User: A lone tyrosine is the only aromatic residue in this site on the HigA family addiction module antitoxin from Rosenbergiella epipactidis. The binder is an 84-residue minibinder.

Target: MSVMRNTPHPGRYIEEERAYLDISVQELANALGVPTIEITQLIEERISLTPDMARRLANVIGSTPEMWMRLNHSHRSKRT

Starting binder: SVNLSPEQQQAAEKLGITPEQQEALARVLKEEVGFSDEEANRAQRKMVVLQEAAGVSDREGRRRVYKKMGYSDEIAEKLLDAVS

Folding the sequences together gives this model.
């Protein structure tokens, strides 16, 4: 039986969209109104996505806050 | 027109760009620069991100963004007029 596993961390989708739009990590972080380190840690899959960041991402790079939070939930969710 | 999500269009409106102005912007990109629908959409999405990143909503700030994206002075002026 196939299960919905191996959904990439939301950071992978953030990086894919950043590269598609051809913007820097710093430009993305500034547009989101967050420290650059937070975006770097998301892309490196070191932190979880928060509801606040999901809303910011939807406003700046698209999709919906619900989609972003769904990606976070579907990923293996062992976060400390 | 341009296929911005509702969230992206709301962000553009916070920057002072109405849906009607987004349509005018897309027309300049397609007619003057020769972009496809997809290329115009990508460019407009990038414009929103760069304007948010720079915290700009005035004409001179938008000019800087368009010039940073590589548009000529002539094209940048037409883009600025579209959102005036």
């Amino acid at each position: 039986m196939s299960v919905m596993r191996n959904t990439p961390h939301p950071g992978r989708y953030i990086e894919e969209e950043r590269a598609y739009l051809d913007i820097s990590v710093q430009e993305l972080a500034n547009a989101l109104g967050v420290p650059t380190i937070e975006i770097t840690q998301l892309i490196e899959e070191r932190i979880s996505l928060t509801p606040d960041m999901a809303r910011r991402l939807a406003n700046v790079i698209g999709s919906t806050p619900e989609m972003w939070m769904r990606l976070n939930h579907s990923h293996r969710s062992k976060r400390t | 027109s341009v296929n911005l999500s509702p969230e992206q269009q709301q962000a553009a409106e916070k920057l002072g760009i109405t849906p009607e102005q987004q349509e005018a912007l897309a027309r300049v990109l397609k007619e003057e620069v020769g972009f496809s629908d997809e290329e115009a959409n990508r460019a407009q999405r990038k414009m929103v991100v760069l304007q948010e990143a720079a915290g700009v909503s005035d004409r001179e700030g938008r000019r800087r963004v368009y010039k940073k994206m590589g548009y000529s002075d002539e094209i940048a002026e037409k883009l600025l007029d579209a959102v005036s």

How do they meet?

Model: The structures and all changes in binding are computed, not measured. The binder's third helix runs from that tyrosine, target Y20, past L21 and I23 to A31, while its first and fourth helices add peripheral contacts. Each variant is compared with the incumbent, the best design so far.

User: Binder Q8 touches target G62. Binder R45 forms a salt bridge with target E17, leans on L21 and hydrogen-bonds to the I61 backbone. Could Q8N with R45Y cost the binder some grip?

Model: Yes, the predicted grip loosens greatly, and no reliable pose emerges. A rigid tyrosine may fit poorly where a flexible arginine lay, though either mutation could be responsible.

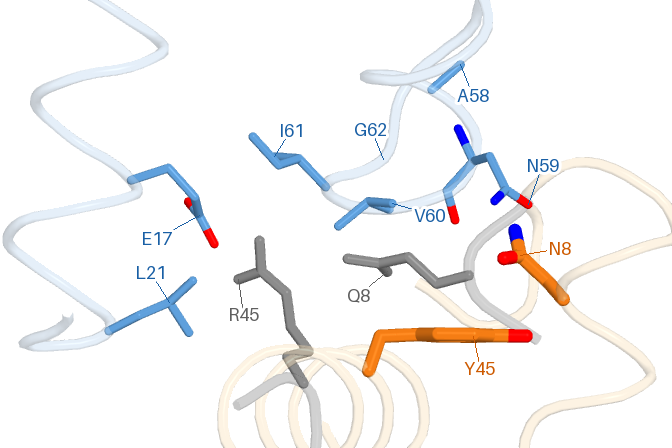
R45Y and Q8N near target E17, L21, I61 and G62, with old side chains gray, new ones orange and target residues blue. These views use one predicted model apiece and draw its polar contacts as dashes; the text follows the consensus of the predictions, so the two can differ.

User: Binder R42 rests on target Y20 and hydrogen-bonds to its backbone, while binder V49 meets target I23 and V60. Does R42V with V49F enhance binding?

Model: No, it sharply reduces predicted binding, leaving the pose uncertain. Valine cannot make the side-chain hydrogen bond, and phenylalanine may crowd a valine-sized space, but the effects cannot be separated.

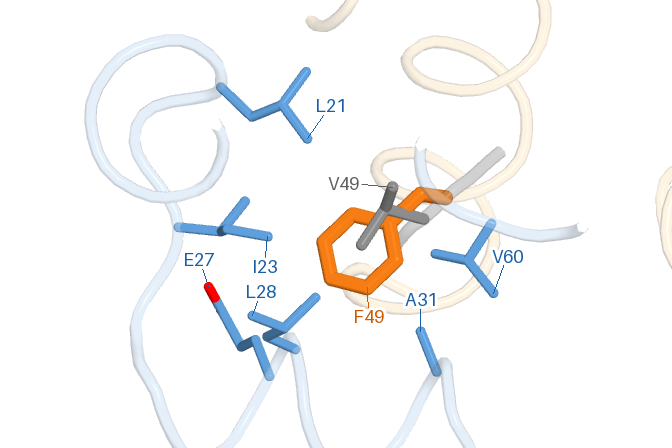
V49F beside target L21, I23, L28 and V60.

User: Binder E7, in the first helix, touches target A58. Where does E7R stand against the incumbent?

Model: About level in the predictions, so the incumbent stays. The arginine finds no lasting partner, suggesting that the original contact contributes little.

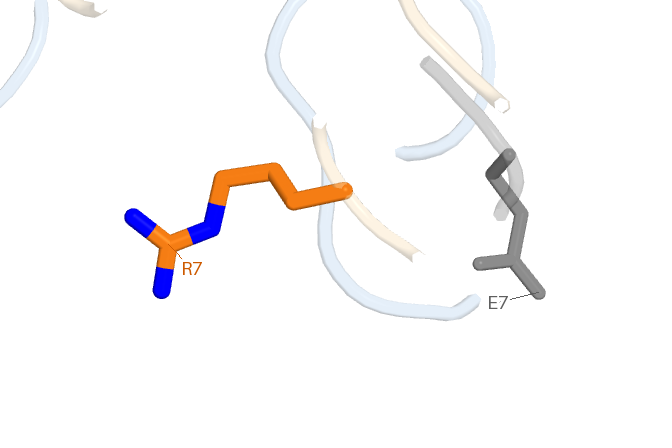
E7R with the old binder overlaid on the new pose and no target residue close enough to draw.

User: Binder R45 reaches target E17, L21 and I61, and binder K68, in the fourth helix, pairs with target E27. Could R45W with K68G weaken the grip?

Model: Yes, the modelled grip is far weaker. Tryptophan lies against L21 and I61, but the salt bridges to E17 and E27 vanish, as does binder R42's hydrogen bond to Y20. The large ring may shift the binder, or glycine may destabilize its helix.

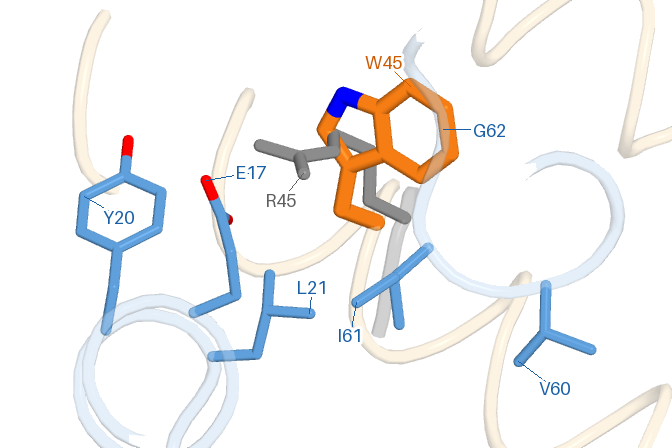
R45W among target E17, Y20, L21 and I61.

User: Binder E7 touches target A58, and binder L50 lies against target E27. Does E7D with L50K improve binding?

Model: No, predicted binding falls steeply. The aspartate only grazes A58 and N59. K50 meets I23 and forms a salt bridge with E27, while binder K68 loses its own. The lysines may compete for that partner, although L50K is not tested alone.

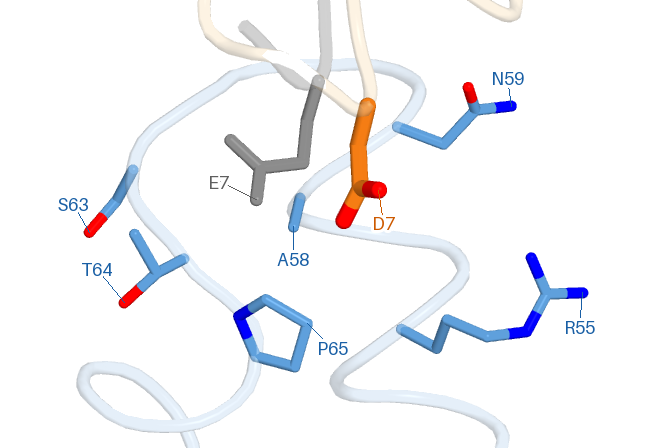
E7D near target A58, N59 and T64.

User: Binder E52, in the third helix, touches target A31. How does E52K compare with the incumbent?

Model: It comes out ahead in the predictions and becomes the incumbent. Lysine keeps A31 and reaches V60, and binder Q8 gains contact with I61. Its long hydrocarbon stem plausibly suits this nonpolar patch better than a carboxylate does.

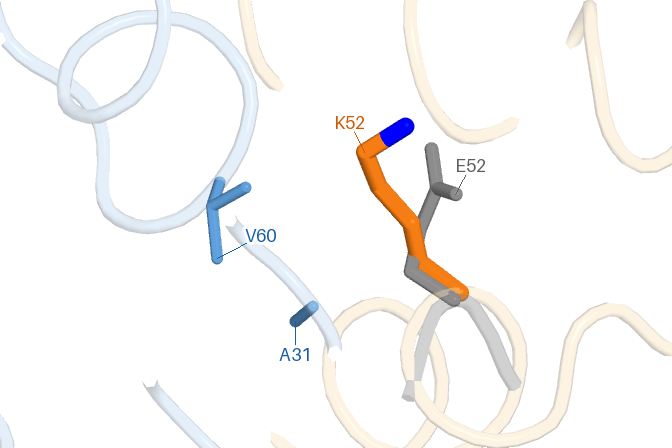
E52K beside target A31 and V60.

User: Binder R42 contacts both the side chain and the backbone of target Y20. Could R42L cost some grip?

Model: Yes, the predicted grip loosens, so E52K alone carries forward. Leucine touches Y20 and L21 but cannot make the hydrogen bond, which hints that a polar tip matters. The first helix also changes partners: binder E7 and Q8 lose their contacts, while K14 meets target N59.

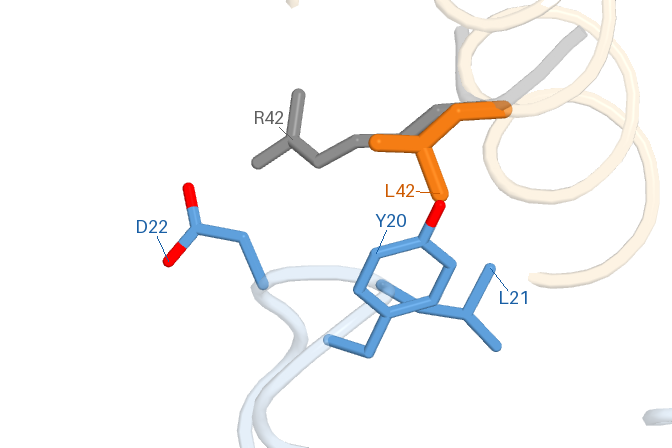
R42L beside target Y20, L21 and D22.

User: Binder K52 spans target A31 and V60. Does K52I enhance binding?

Model: No, computed binding is essentially unaltered, and lysine stays. Isoleucine keeps A31 but not V60. The earlier gain may therefore owe more to removing glutamate than to adding positive charge or reaching V60.

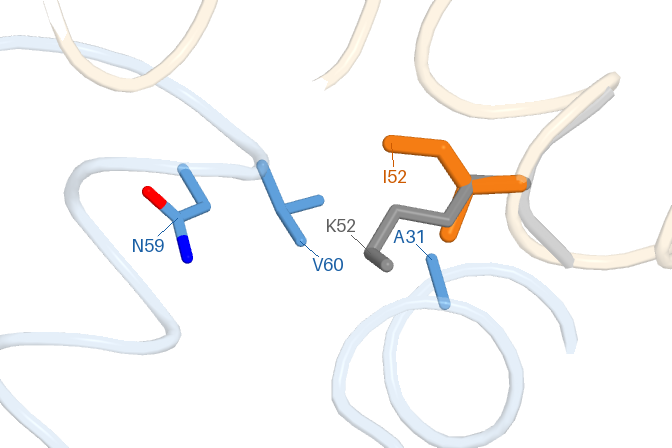
K52I near target A31, N59 and V60.

User: Next to K52 and its contacts with target A31 and V60, binder A53 sits against target E27, N30 and A31. Where does K52V with A53L stand?

Model: Far behind in the predictions, without a dependable pose. Since isoleucine is tolerated at 52, suspicion falls on leucine crowding the target helix, though valine is not cleared.

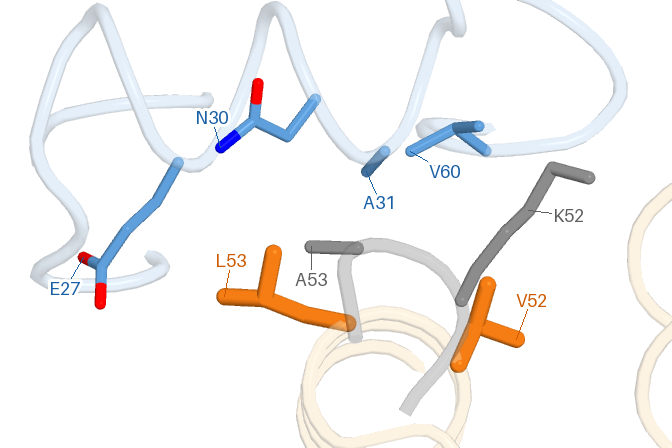
A53L and K52V facing target E27, N30, A31 and V60.

User: In the incumbent, binder E7 touches target A58 and T64, while binder Q10 has no consistent partner. Could E7P with Q10F loosen the grip?

Model: No, the predicted grip tightens, and both mutations join E52K in the incumbent. F10 lies across target N59, V60, I61 and G62, and binder K14 hydrogen-bonds to N59. P7 makes no stable contact, binder Q8 loses I61 and G62, and V49 loses V60. Burying the ring is a plausible cause, but proline could also help by shaping the start of the helix.

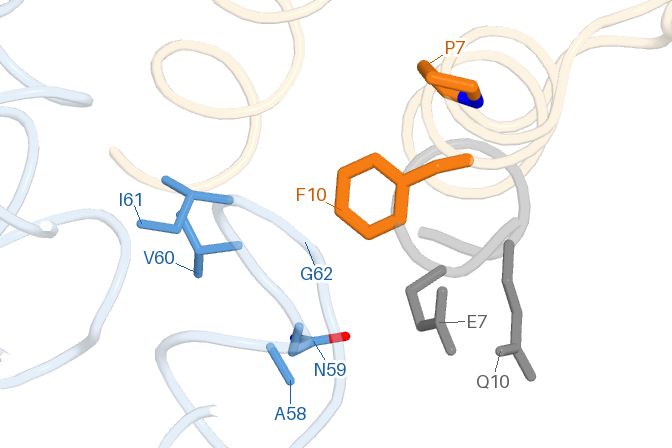
Q10F and E7P near target A58 through G62, with the old binder overlaid on the new pose.

User: Binder R42 now simply rests on target Y20. Does R42F strengthen binding?

Model: No, it greatly reduces predicted binding. The ring meets Y20 and L21, and binder K46 gains contacts with L21. However, hydrogen bonds from binder E38 to Y20 and R45 to I61 disappear, along with A53's contact with N30. The ring seems to disturb the seating of the whole helix.

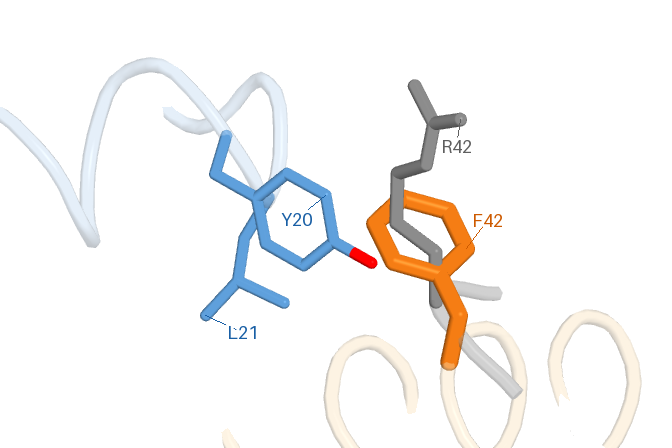
R42F against target Y20 and L21.

User: Binder R45 still engages target E17, L21 and I61, and binder K68 pairs with target E27. Where does R45N with K68V stand?

Model: Roughly level in the predictions, so neither is adopted. Asparagine merely brushes L21, and valine has no regular partner. Both salt bridges thus appear dispensable in this design. The earlier losses with tyrosine or tryptophan at 45 may instead reflect bulk or the accompanying mutations.

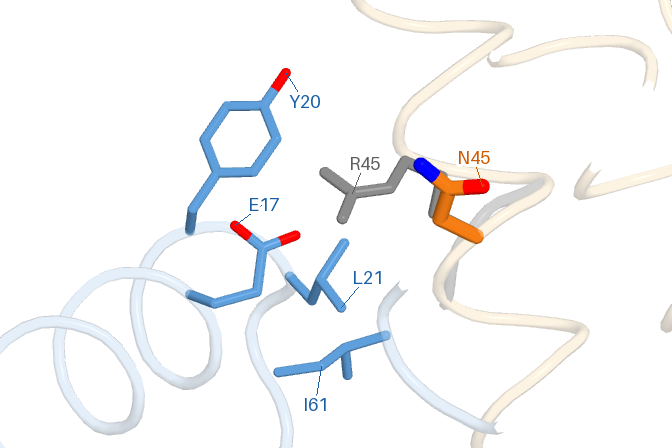
R45N near target E17, Y20, L21 and I61.

User: Binder K46 forms a salt bridge with target D22, hydrogen-bonds to its backbone and touches I23. Binder A53 meets target N30 and A31. Could K46Y with A53F cost some grip?

Model: Yes, the computed grip loosens drastically, and no trustworthy pose is found. Tyrosine gives up the charge that complements D22, and phenylalanine probably lacks room at 53. Either could be enough.

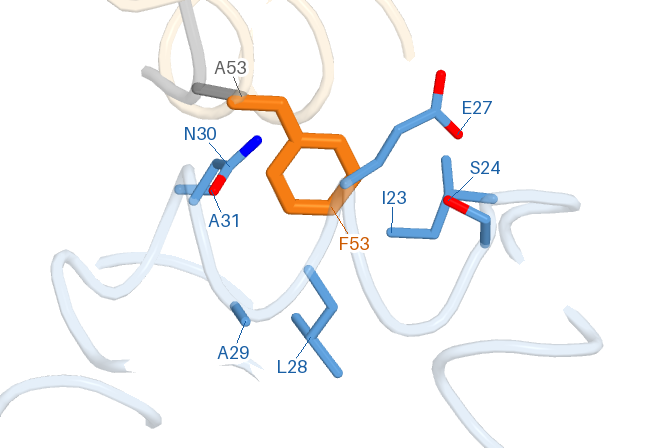
A53F facing target E27, N30 and A31.

User: Binder F10 covers target N59 through G62, and binder R42 touches target Y20. Does F10K with R42L enhance binding?

Model: No, predicted binding declines. K10 makes no sustained contact, binder K14 loses its hydrogen bond to N59, and L42 meets Y20 and L21. R42L is already unfavorable alone in an earlier incumbent, so this does not establish what F10 is worth.

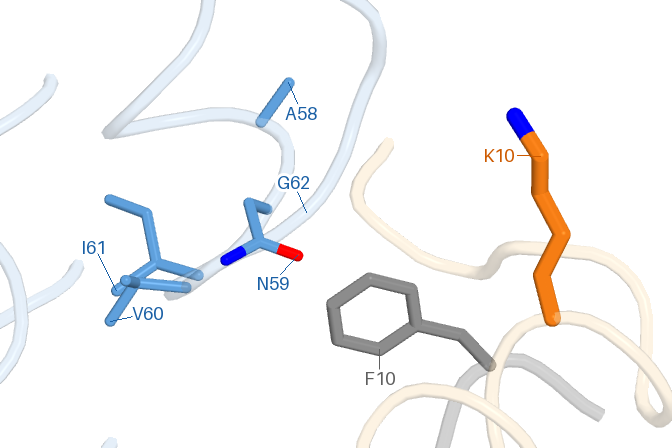
F10K near target N59, V60, I61 and G62.

User: With binder R42 lying on target Y20, where does R42Q stand?

Model: About even in the predictions, and arginine remains. Glutamine touches Y20 and L21 and hydrogen-bonds to their backbones, while binder E38 loses its bond to Y20. Set beside leucine and phenylalanine, this suggests the position needs a flexible polar side chain, with charge optional.

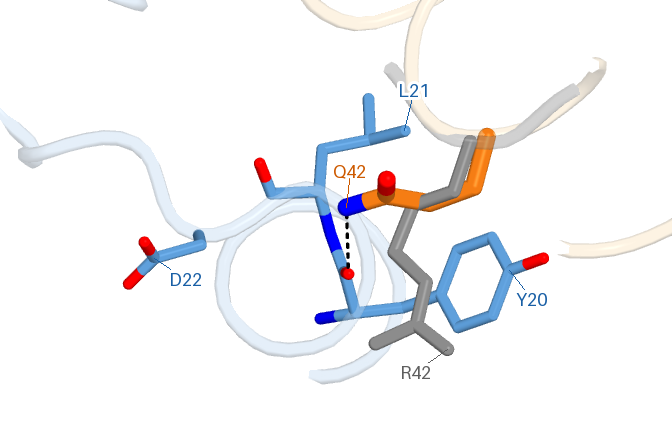
R42Q beside target Y20, L21 and D22.

User: Binder A53 nestles against target N30 and A31. Could A53H alone weaken the grip?

Model: Yes, the predicted grip weakens greatly. Histidine touches E27 and N30 and hydrogen-bonds to N30, but loses A31. The likely problem is size: new hydrogen bonds do not seem to repay the loss of a close fit between helices.

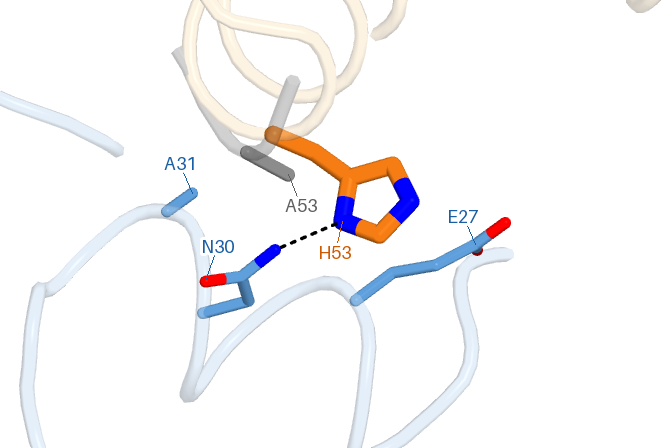
A53H against target E27, N30 and A31.

User: Binder E38 hydrogen-bonds to target Y20, and binder A53 contacts target N30 and A31. Does E38L with A53H improve binding?

Model: No, it reduces predicted binding. Leucine only skims Y20, and histidine again touches E27 and bonds to N30 while losing A31. The drop is smaller than with A53H alone, which the contacts do not explain.

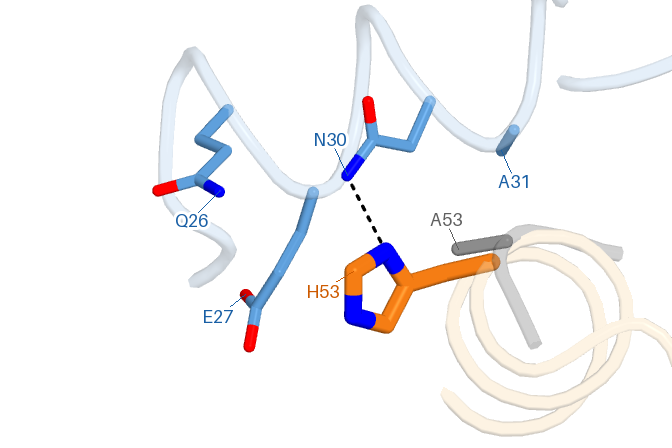
A53H near target Q26, E27, N30 and A31.

User: Which design is best overall?

Model: The one carrying E7P, Q10F and E52K. It is predicted to bind far better than the start, with a confidently modelled interface.

Final binder: SVNLSPPQQFAAEKLGITPEQQEALARVLKEEVGFSDEEANRAQRKMVVLQKAAGVSDREGRRRVYKKMGYSDEIAEKLLDAVS

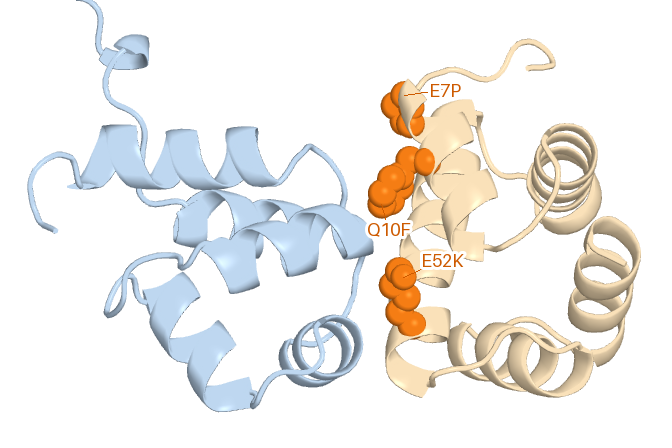
The final complex, with the target pale blue, the binder pale orange and side chains that differ from the start as orange spheres.

User: What does this target want from a binder?

Model: The predictions favor a closely seated third helix. Binder position 53, facing target N30 and A31, does best as alanine, and every variant enlarging it falls behind. At 52, beside target A31 and V60, lysine is favored over glutamate, and isoleucine does about as well. At 42, target Y20 suits arginine or glutamine better than leucine or phenylalanine.

In the first helix, the favored design lays F10 over target N59 through G62, with K14 bonding to N59, though F10 shares the credit with P7. Binder K46 against target D22, V49 against I23 and L50 against E27 are sensible to keep, but each is changed only alongside another mutation.

The salt bridges from binder R45 and K68 appear optional. The predictions argue mainly against putting large rings into the third helix's contact face, and against assuming that an added hydrogen bond or salt bridge will outweigh a poorer fit.